Client: The target is a predicted Fe-Mo cluster-binding protein of the NifX family, from unclassified Lachnospiraceae.

Its sequence is: MAVRVGFASIDGNIIDQHFGHARFWQIYDIYEDDAKFVEVRKSYPACNGHCEGGFTDLIELLGDCQAIFTVKIGEGAAQAVLLKGIRVFEAQGSLVNIISALIEQNALADLEKKEEDRATQQT

The starting design, an 87-residue minibinder, is: NLSKRQRKILYSITKQYLKKIKTEEDLERALNLFSLLPGLLKKFEKHIEKNREKYKKKGISEETLDKVIKRARKKIEEMEEAEKEKQ

Predicted structure:
């Protein structure tokens, strides 16, 4: 139904934070022809940029997301996020443009397949 | 620059965003988001004026509300002037 995505963004307009240093995540639910703002989630930096093992709290914070968007993510953090079934994209720019592209380009089909797999595993 | 579909999505997102403004930071984020279209900025301005007491009850200062409205009005004028120059 809906695909939940998180954007690492302080101002709510552009992606502007690295994964490990992110303080704010803008959460959206994306539908086939629409999108809805859900909430802003506050996070604490996992560590001073050198800790792969400190991502557990951040990954739990984003655990309901099928995808996240951030300016940059380290290889170890990216692997940890992917192991939890969250797709990671490094991107800069406008949240609205990315949301529009997700709707227009059938990217939801790929993300919905992963959502169905996660839901099946939970039940 | 925005397509018809992008405008439709943006209007839907901004409608939901207005329902979730709780803090001064939320107002600043809203102003940034609504600044993508002058029509949205006009709706934002009217919404804030209509709901001043609601936001003051949430702890948002009258000064902040005035600043945000002033910035919205200035931005609307800038966007309308730029559109005139394309004629």
């Amino acid at each position: 139904m809906a695909v939940r995505v998180g954007f690492a963004s302080i101002d709510g307009n552009i992606i502007d934070q690295h994964f490990g240093h992110a303080r704010f995540w803008q959460i959206y639910d994306i539908y086939e022809d629409d999108a809805k703002f859900v909430e802003v989630r506050k996070s604490y930096p996992a560590c001073n940029g050198h800790c792969e093992g400190g991502f557990t709290d951040l990954i739990e914070l984003l655990g309901d997301c099928q995808a996240i968007f951030t300016v940059k993510i380290g290889e170890g953090a990216a692997q940890a996020v992917l192991l939890k079934g969250i797709r990671v994209f490094e991107a800069q720019g406008s949240l609205v443009n990315i949301i529009s592209a997700l709707i227009e380009q059938n990217a939801l089909a790929d993300l919905e397949k992963k959502e169905e797999d996660r839901a099946t595993q939970q039940t | 620059n925005l397509s018809k579909r992008q405008r439709k999505i943006l209007y839907s997102i901004t409608k939901q965003y207005l329902k979730k403004i709780k803090t001064e930071e939320d107002l600043e984020r809203a102003l940034n988001l609504f600044s993508l279209l002058p029509g949205l900025l006009k709706k934002f301005e009217k919404h804030i004026e209509k709901n001043r007491e609601k936001y003051k009850k949430k702890g948002i200062s009258e000064e902040t509300l005035d600043k945000v409205i002033k910035r919205a009005r200035k931005k609307i004028e800038e966007m309308e002037e730029a559109e005139k120059e394309k004629q």

What is the site like?

Consultant: It spans target strands, including the stretch from Asp34 to Val40, a helix face from Val96 to Glu104, and a loop from Ile10 to Asn13. All structures and binding outcomes here are computed, not measured at the bench.

Client: What do Ile9Thr and Ile13Val do in the binder's first helix?

Consultant: The pair is computed to be unfavorable. Both changes trim hydrophobic side chains, but neither this mutant nor the start has a reliable placement on the target, so contacts cannot explain it.

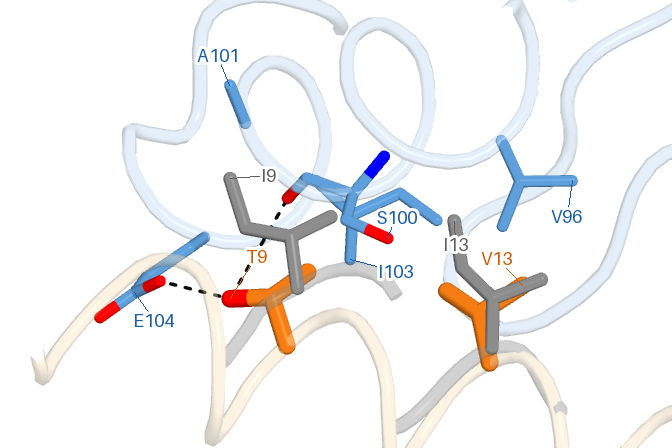
Ile9Thr and Ile13Val near target Val96, Ser100 and Ile103, with the old binder overlaid on the new pose, old side chains gray, new ones orange and target residues blue. In every panel, a dashed line is a polar contact in that particular model; the discussion ignores those that don't recur across predictions.

Client: And Ile13Leu with Leu33Tyr in helix 2?

Consultant: The predicted effect is negative. One reshapes a hydrophobic side chain and the other adds an aromatic ring, but the docking remains too uncertain to suggest a cause.

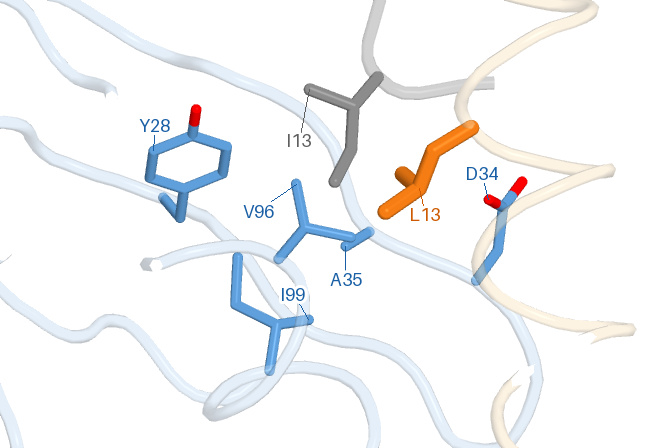
Ile13Leu beside target Tyr28, Ala35 and Ile99.

Client: What about Gly39Ser in helix 3?

Consultant: This mutant is predicted to bind more weakly. Serine restricts the backbone more than glycine, though there is no dependable complex in which to judge that.

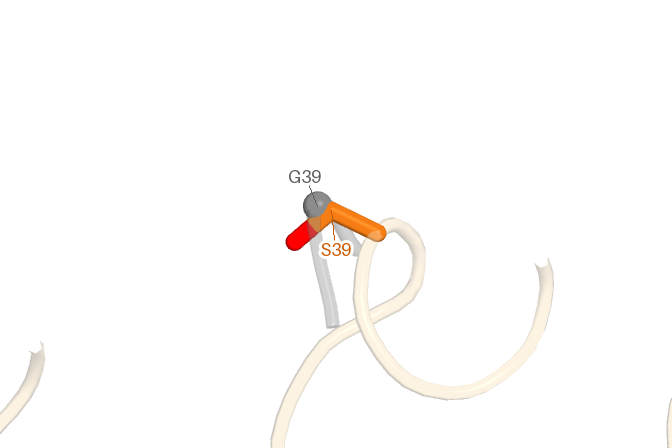
Gly39Ser, with no target residue close enough to draw.

Client: How does Leu10Phe fare in helix 1?

Consultant: It is predicted to be harmful. The side chain becomes bulkier and aromatic, but what either version touches is unresolved.

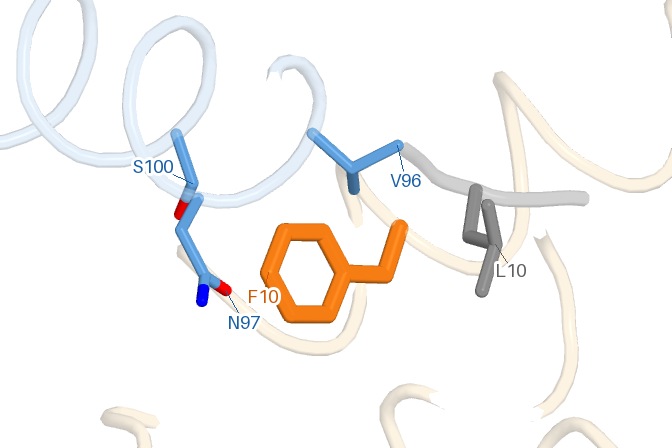
Leu10Phe near target Val96, Asn97 and Ser100.

Client: Suppose Ser12Asp in helix 1 accompanies Arg29Lys in helix 2?

Consultant: That is computed to be unfavorable, so the start remains the working design. One change adds negative charge and the other swaps guanidinium for an amine, again without trustworthy contacts to interpret.

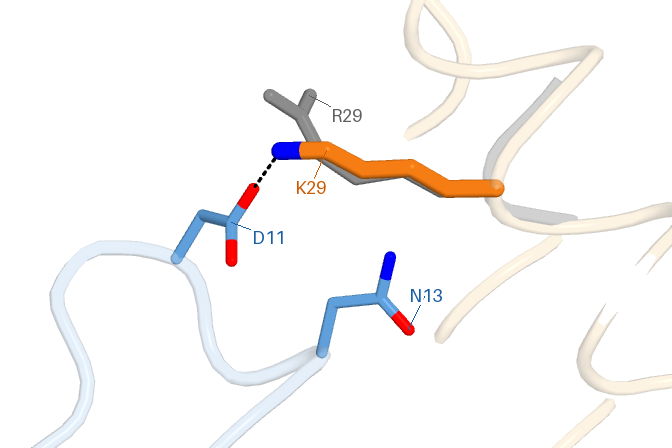
Arg29Lys near target Asp11 and Asn13, with the old binder overlaid on the new pose.

Client: What happens with Leu31Phe in helix 2?

Consultant: The mutant is predicted to bind more tightly and becomes the working design. The binder now has a credible placement, yet Phe31 makes no consistent contact with the target. The larger ring may steady the binder's own helices, though that is an inference.

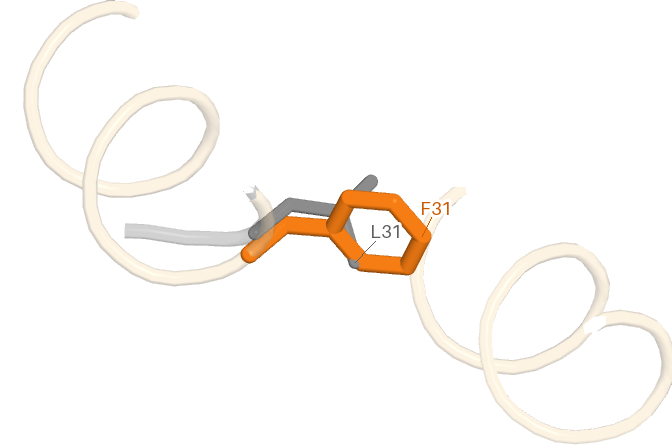
Leu31Phe, with no target residue within drawing range.

Client: And Gln16Ser in helix 1?

Consultant: The predicted effect is positive, and the change is kept. Gln16 rests against target Lys36, whereas Ser16 hydrogen-bonds to the backbone of target Phe37. A short side chain plausibly puts its hydroxyl at a suitable distance from the strand.

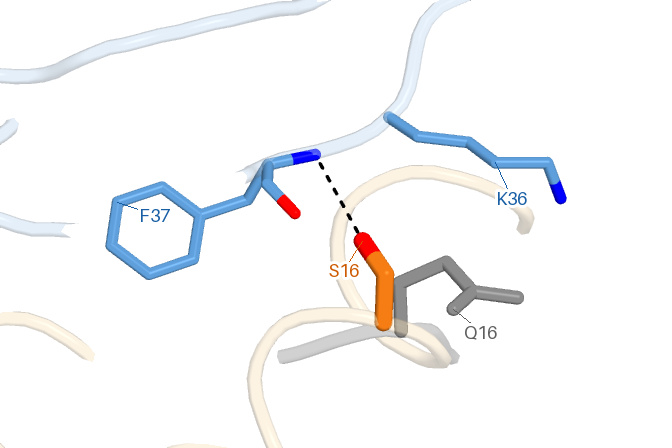
Gln16Ser beside target Lys36 and Phe37.

Client: What about Ser16Arg together with Asp26Phe in helix 2?

Consultant: They are computed to be strongly unfavorable. In the working design, Ser16 bonds to the target backbone and Asp26 only grazes target Val40; the mutant has no reliable placement. Arginine may crowd the strand, but the blame cannot be separated from Asp26Phe.

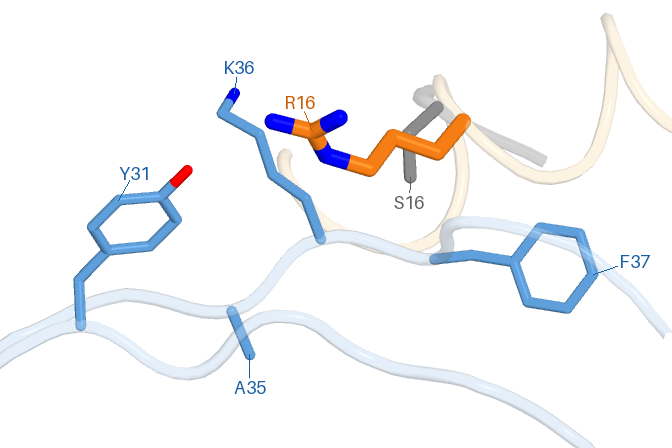
Ser16Arg, overlaid on the earlier pose, near target Ala35, Lys36 and Phe37.

Client: How about Gln6Glu in helix 1 with Arg29Lys?

Consultant: This mutant is predicted to bind much more weakly, and its docking becomes uncertain. Beforehand, Gln6 lies against target Ser100, while Arg29 hydrogen-bonds to the backbone of target Ile10 and contacts Asp11 and Gly12. Lysine keeps the charge but may not reproduce that fit; the new glutamate could also contribute.

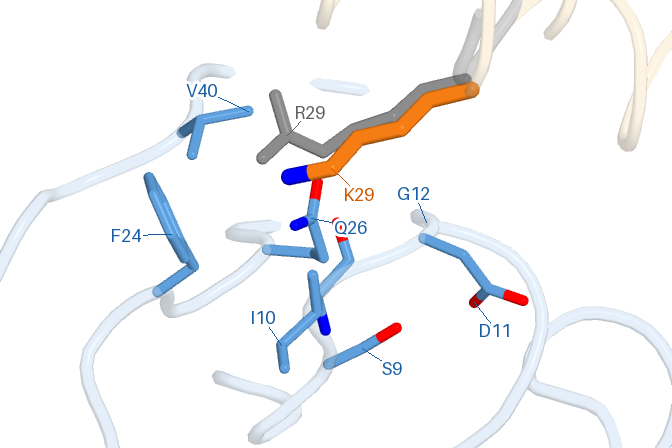
Arg29Lys, overlaid on the earlier pose, near target Ile10, Asp11 and Gly12.

Client: And Arg29Asn by itself?

Consultant: It is predicted to be very harmful. The binder loses its defined position, and here the single change is responsible. Asparagine is neutral and probably too short to replace arginine against the target loop.

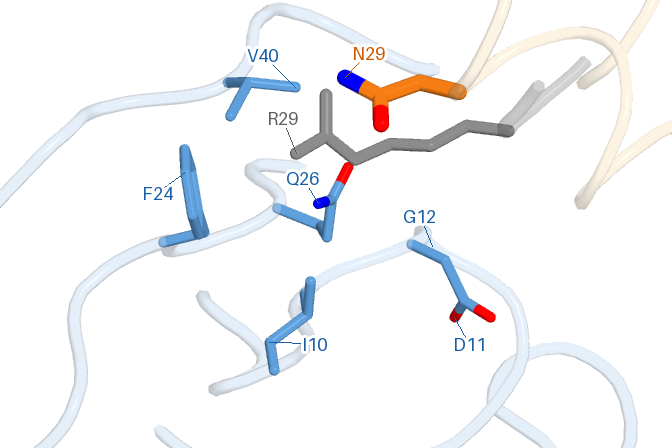
Arg29Asn with target Ile10, Asp11, Gly12 and Phe24.

Client: What do Tyr11Arg in helix 1 and Thr64Val in helix 4 do?

Consultant: Together they are predicted to be helpful, and both join the working design. Neither position consistently touches the target before or after, so contacts do not explain the gain, and neither change earns separate credit.

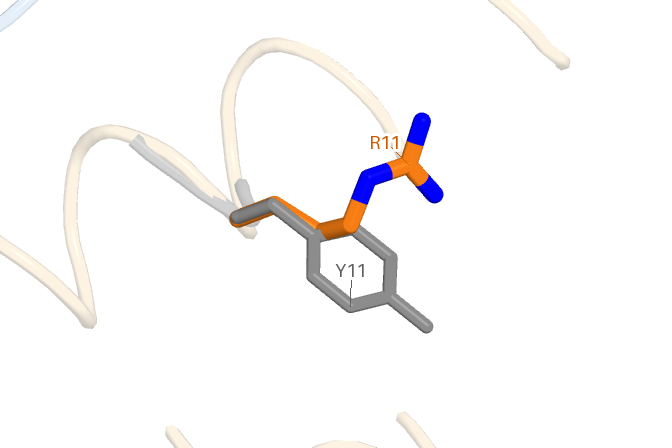
Tyr11Arg, with no target residue near enough to show.

Client: What about Ser12Val with Ile13Phe?

Consultant: The predicted effect is strongly negative, leaving no dependable complex. Ser12 hydrogen-bonds to target Asp34 and the Ala35 backbone, while Ile13 nestles against target Tyr28 and Ala35. Valine removes the hydroxyl and phenylalanine may overfill the neighboring space; either could account for it.

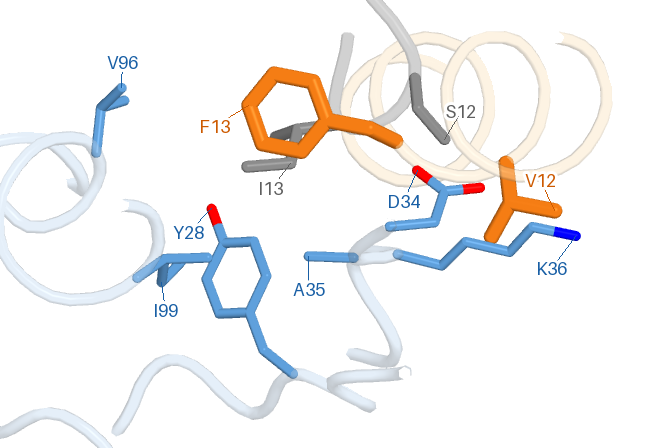
Ser12Val and Ile13Phe, overlaid on the earlier pose, near target Tyr28, Asp34 and Ala35.

Client: How does Arg29Trp compare?

Consultant: It is computed to be unfavorable, so arginine stays. Tryptophan preserves the bond to the target's Ile10 backbone and contact with Asp11 and Val40, while trading Gly12 for Phe24. Elsewhere, binder Gln6 reaches target Val96, and binder Asn32 gains a backbone hydrogen bond with target Asn13. A large hydrogen-bond donor seems a partial substitute, perhaps missing arginine's positive charge beside Asp11.

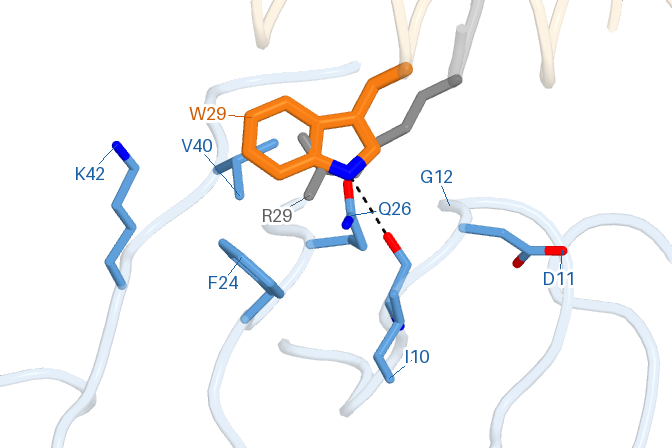
Arg29Trp among target Ile10, Asp11, Phe24 and Val40.

Client: And Met79Leu in helix 4?

Consultant: It is predicted to be harmless, with essentially no difference, and is not kept. Neither hydrophobic side chain makes lasting contact with the target.

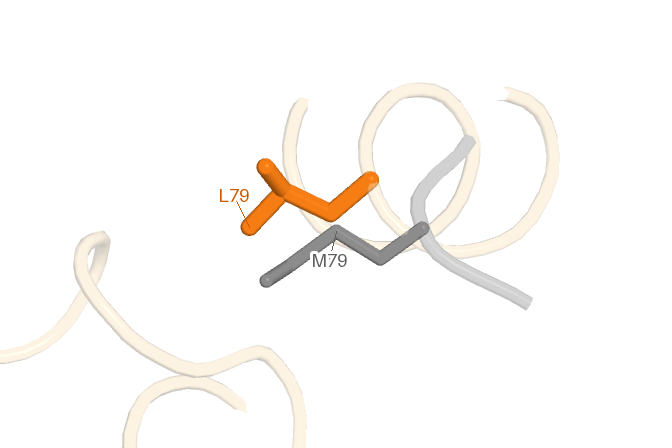
Met79Leu, with no target residue close enough to appear.

Client: What about Arg29Ser plus Ala82Val in helix 4?

Consultant: The mutant is predicted to bind far more weakly and cannot be placed reliably. Ala82 has no regular target contact, whereas Arg29 engages the target loop and Val40. Serine's short reach is the likelier cause, given the asparagine result, although this pair does not isolate it.

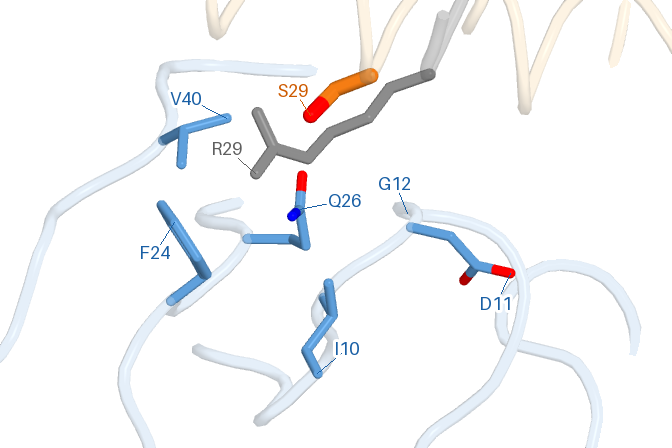
Arg29Ser near target Ile10, Asp11, Gly12 and Val40.

Client: Suppose the binder takes Leu40Val in helix 3 and Lys67Glu in helix 4?

Consultant: That is computed to be favorable, and both are carried forward. Neither position engages the target steadily in either form. Elsewhere, binder Arg5 gains contact with target Ser100 and binder Gln6 with target Val96, while binder Glu25 loses its salt bridge to target Lys42. This suggests an indirect adjustment in how the binder sits, attributable only to the pair.

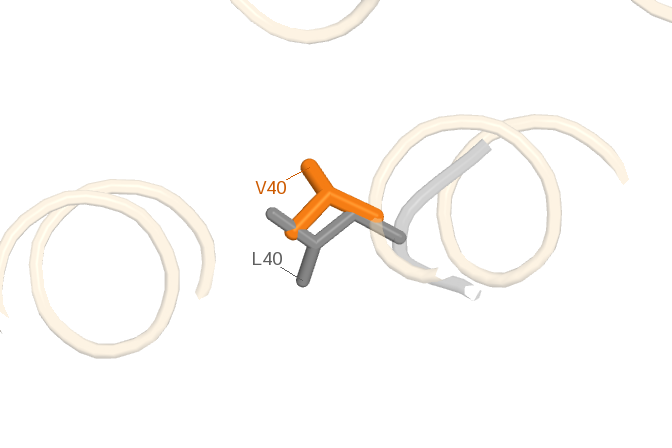
Leu40Val, with no target residue in drawing range.

Client: What do Lys20Met in helix 1 and Leu33Asp do?

Consultant: They are predicted to be very harmful, and the placement becomes unreliable. Lys20 lies against target Phe37 and Val38 and hydrogen-bonds to their backbones, which methionine's side chain cannot do in the same way. Leu33 only brushes target Gly12, Asn13, Tyr28 and Val96, but aspartate would bring charge into partly hydrophobic surroundings. Either change could be costly.

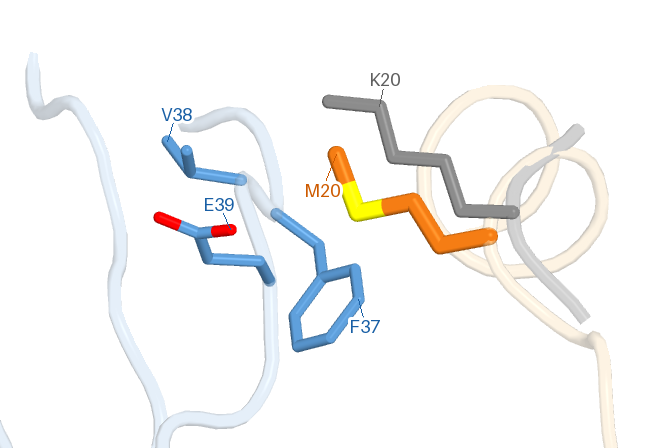
Lys20Met, overlaid on the earlier pose, beside target Phe37, Val38 and Glu39.

Client: Which design is best overall?

Consultant: The one carrying Tyr11Arg, Gln16Ser, Leu31Phe, Leu40Val, Thr64Val and Lys67Glu. It is predicted to bind far more tightly than the start, with a confidently modelled interface.

Its sequence is: NLSKRQRKILRSITKSYLKKIKTEEDLERAFNLFSLLPGVLKKFEKHIEKNREKYKKKGISEEVLDEVIKRARKKIEEMEEAEKEKQ

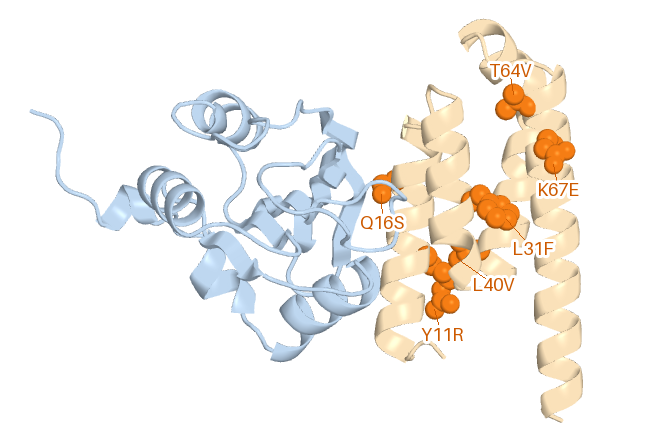
The final complex, with the target pale blue, the binder pale orange and side chains that differ from the start as orange spheres.

Client: So what does this target want from a binder?

Consultant: The predictions favor a first helix that spans the target's strand and helix. Along the strand, they favor small hydroxyl side chains at binder positions 12 and 16 and a long donor, lysine, at 20, all bonding to target backbone. Binder Lys8 adds a salt bridge to target Asp33.

Hydrophobic packing comes from binder Ile9 against target Ile99 and Ile103, Ile13 against target Tyr28 and Ala35, and Tyr17 against target Phe37. Binder Arg5 and Gln6 supply polar side chains along the target helix, with Gln6 bonding to Asn97.

At the target loop, arginine is the preferred residue among those tried at binder position 29, accompanied by Asn32 bonding to the target's Asp11 backbone.

The predictions argue against shortening Arg29 or replacing it with tryptophan. More tentatively, since those changes come in pairs, they disfavor bulk at 13 or 16, lost hydrogen bonding at 12 or 20, and negative charge at 33. Positions outside the interface also deserve attention, because Ser16 is the only retained change that steadily touches the target.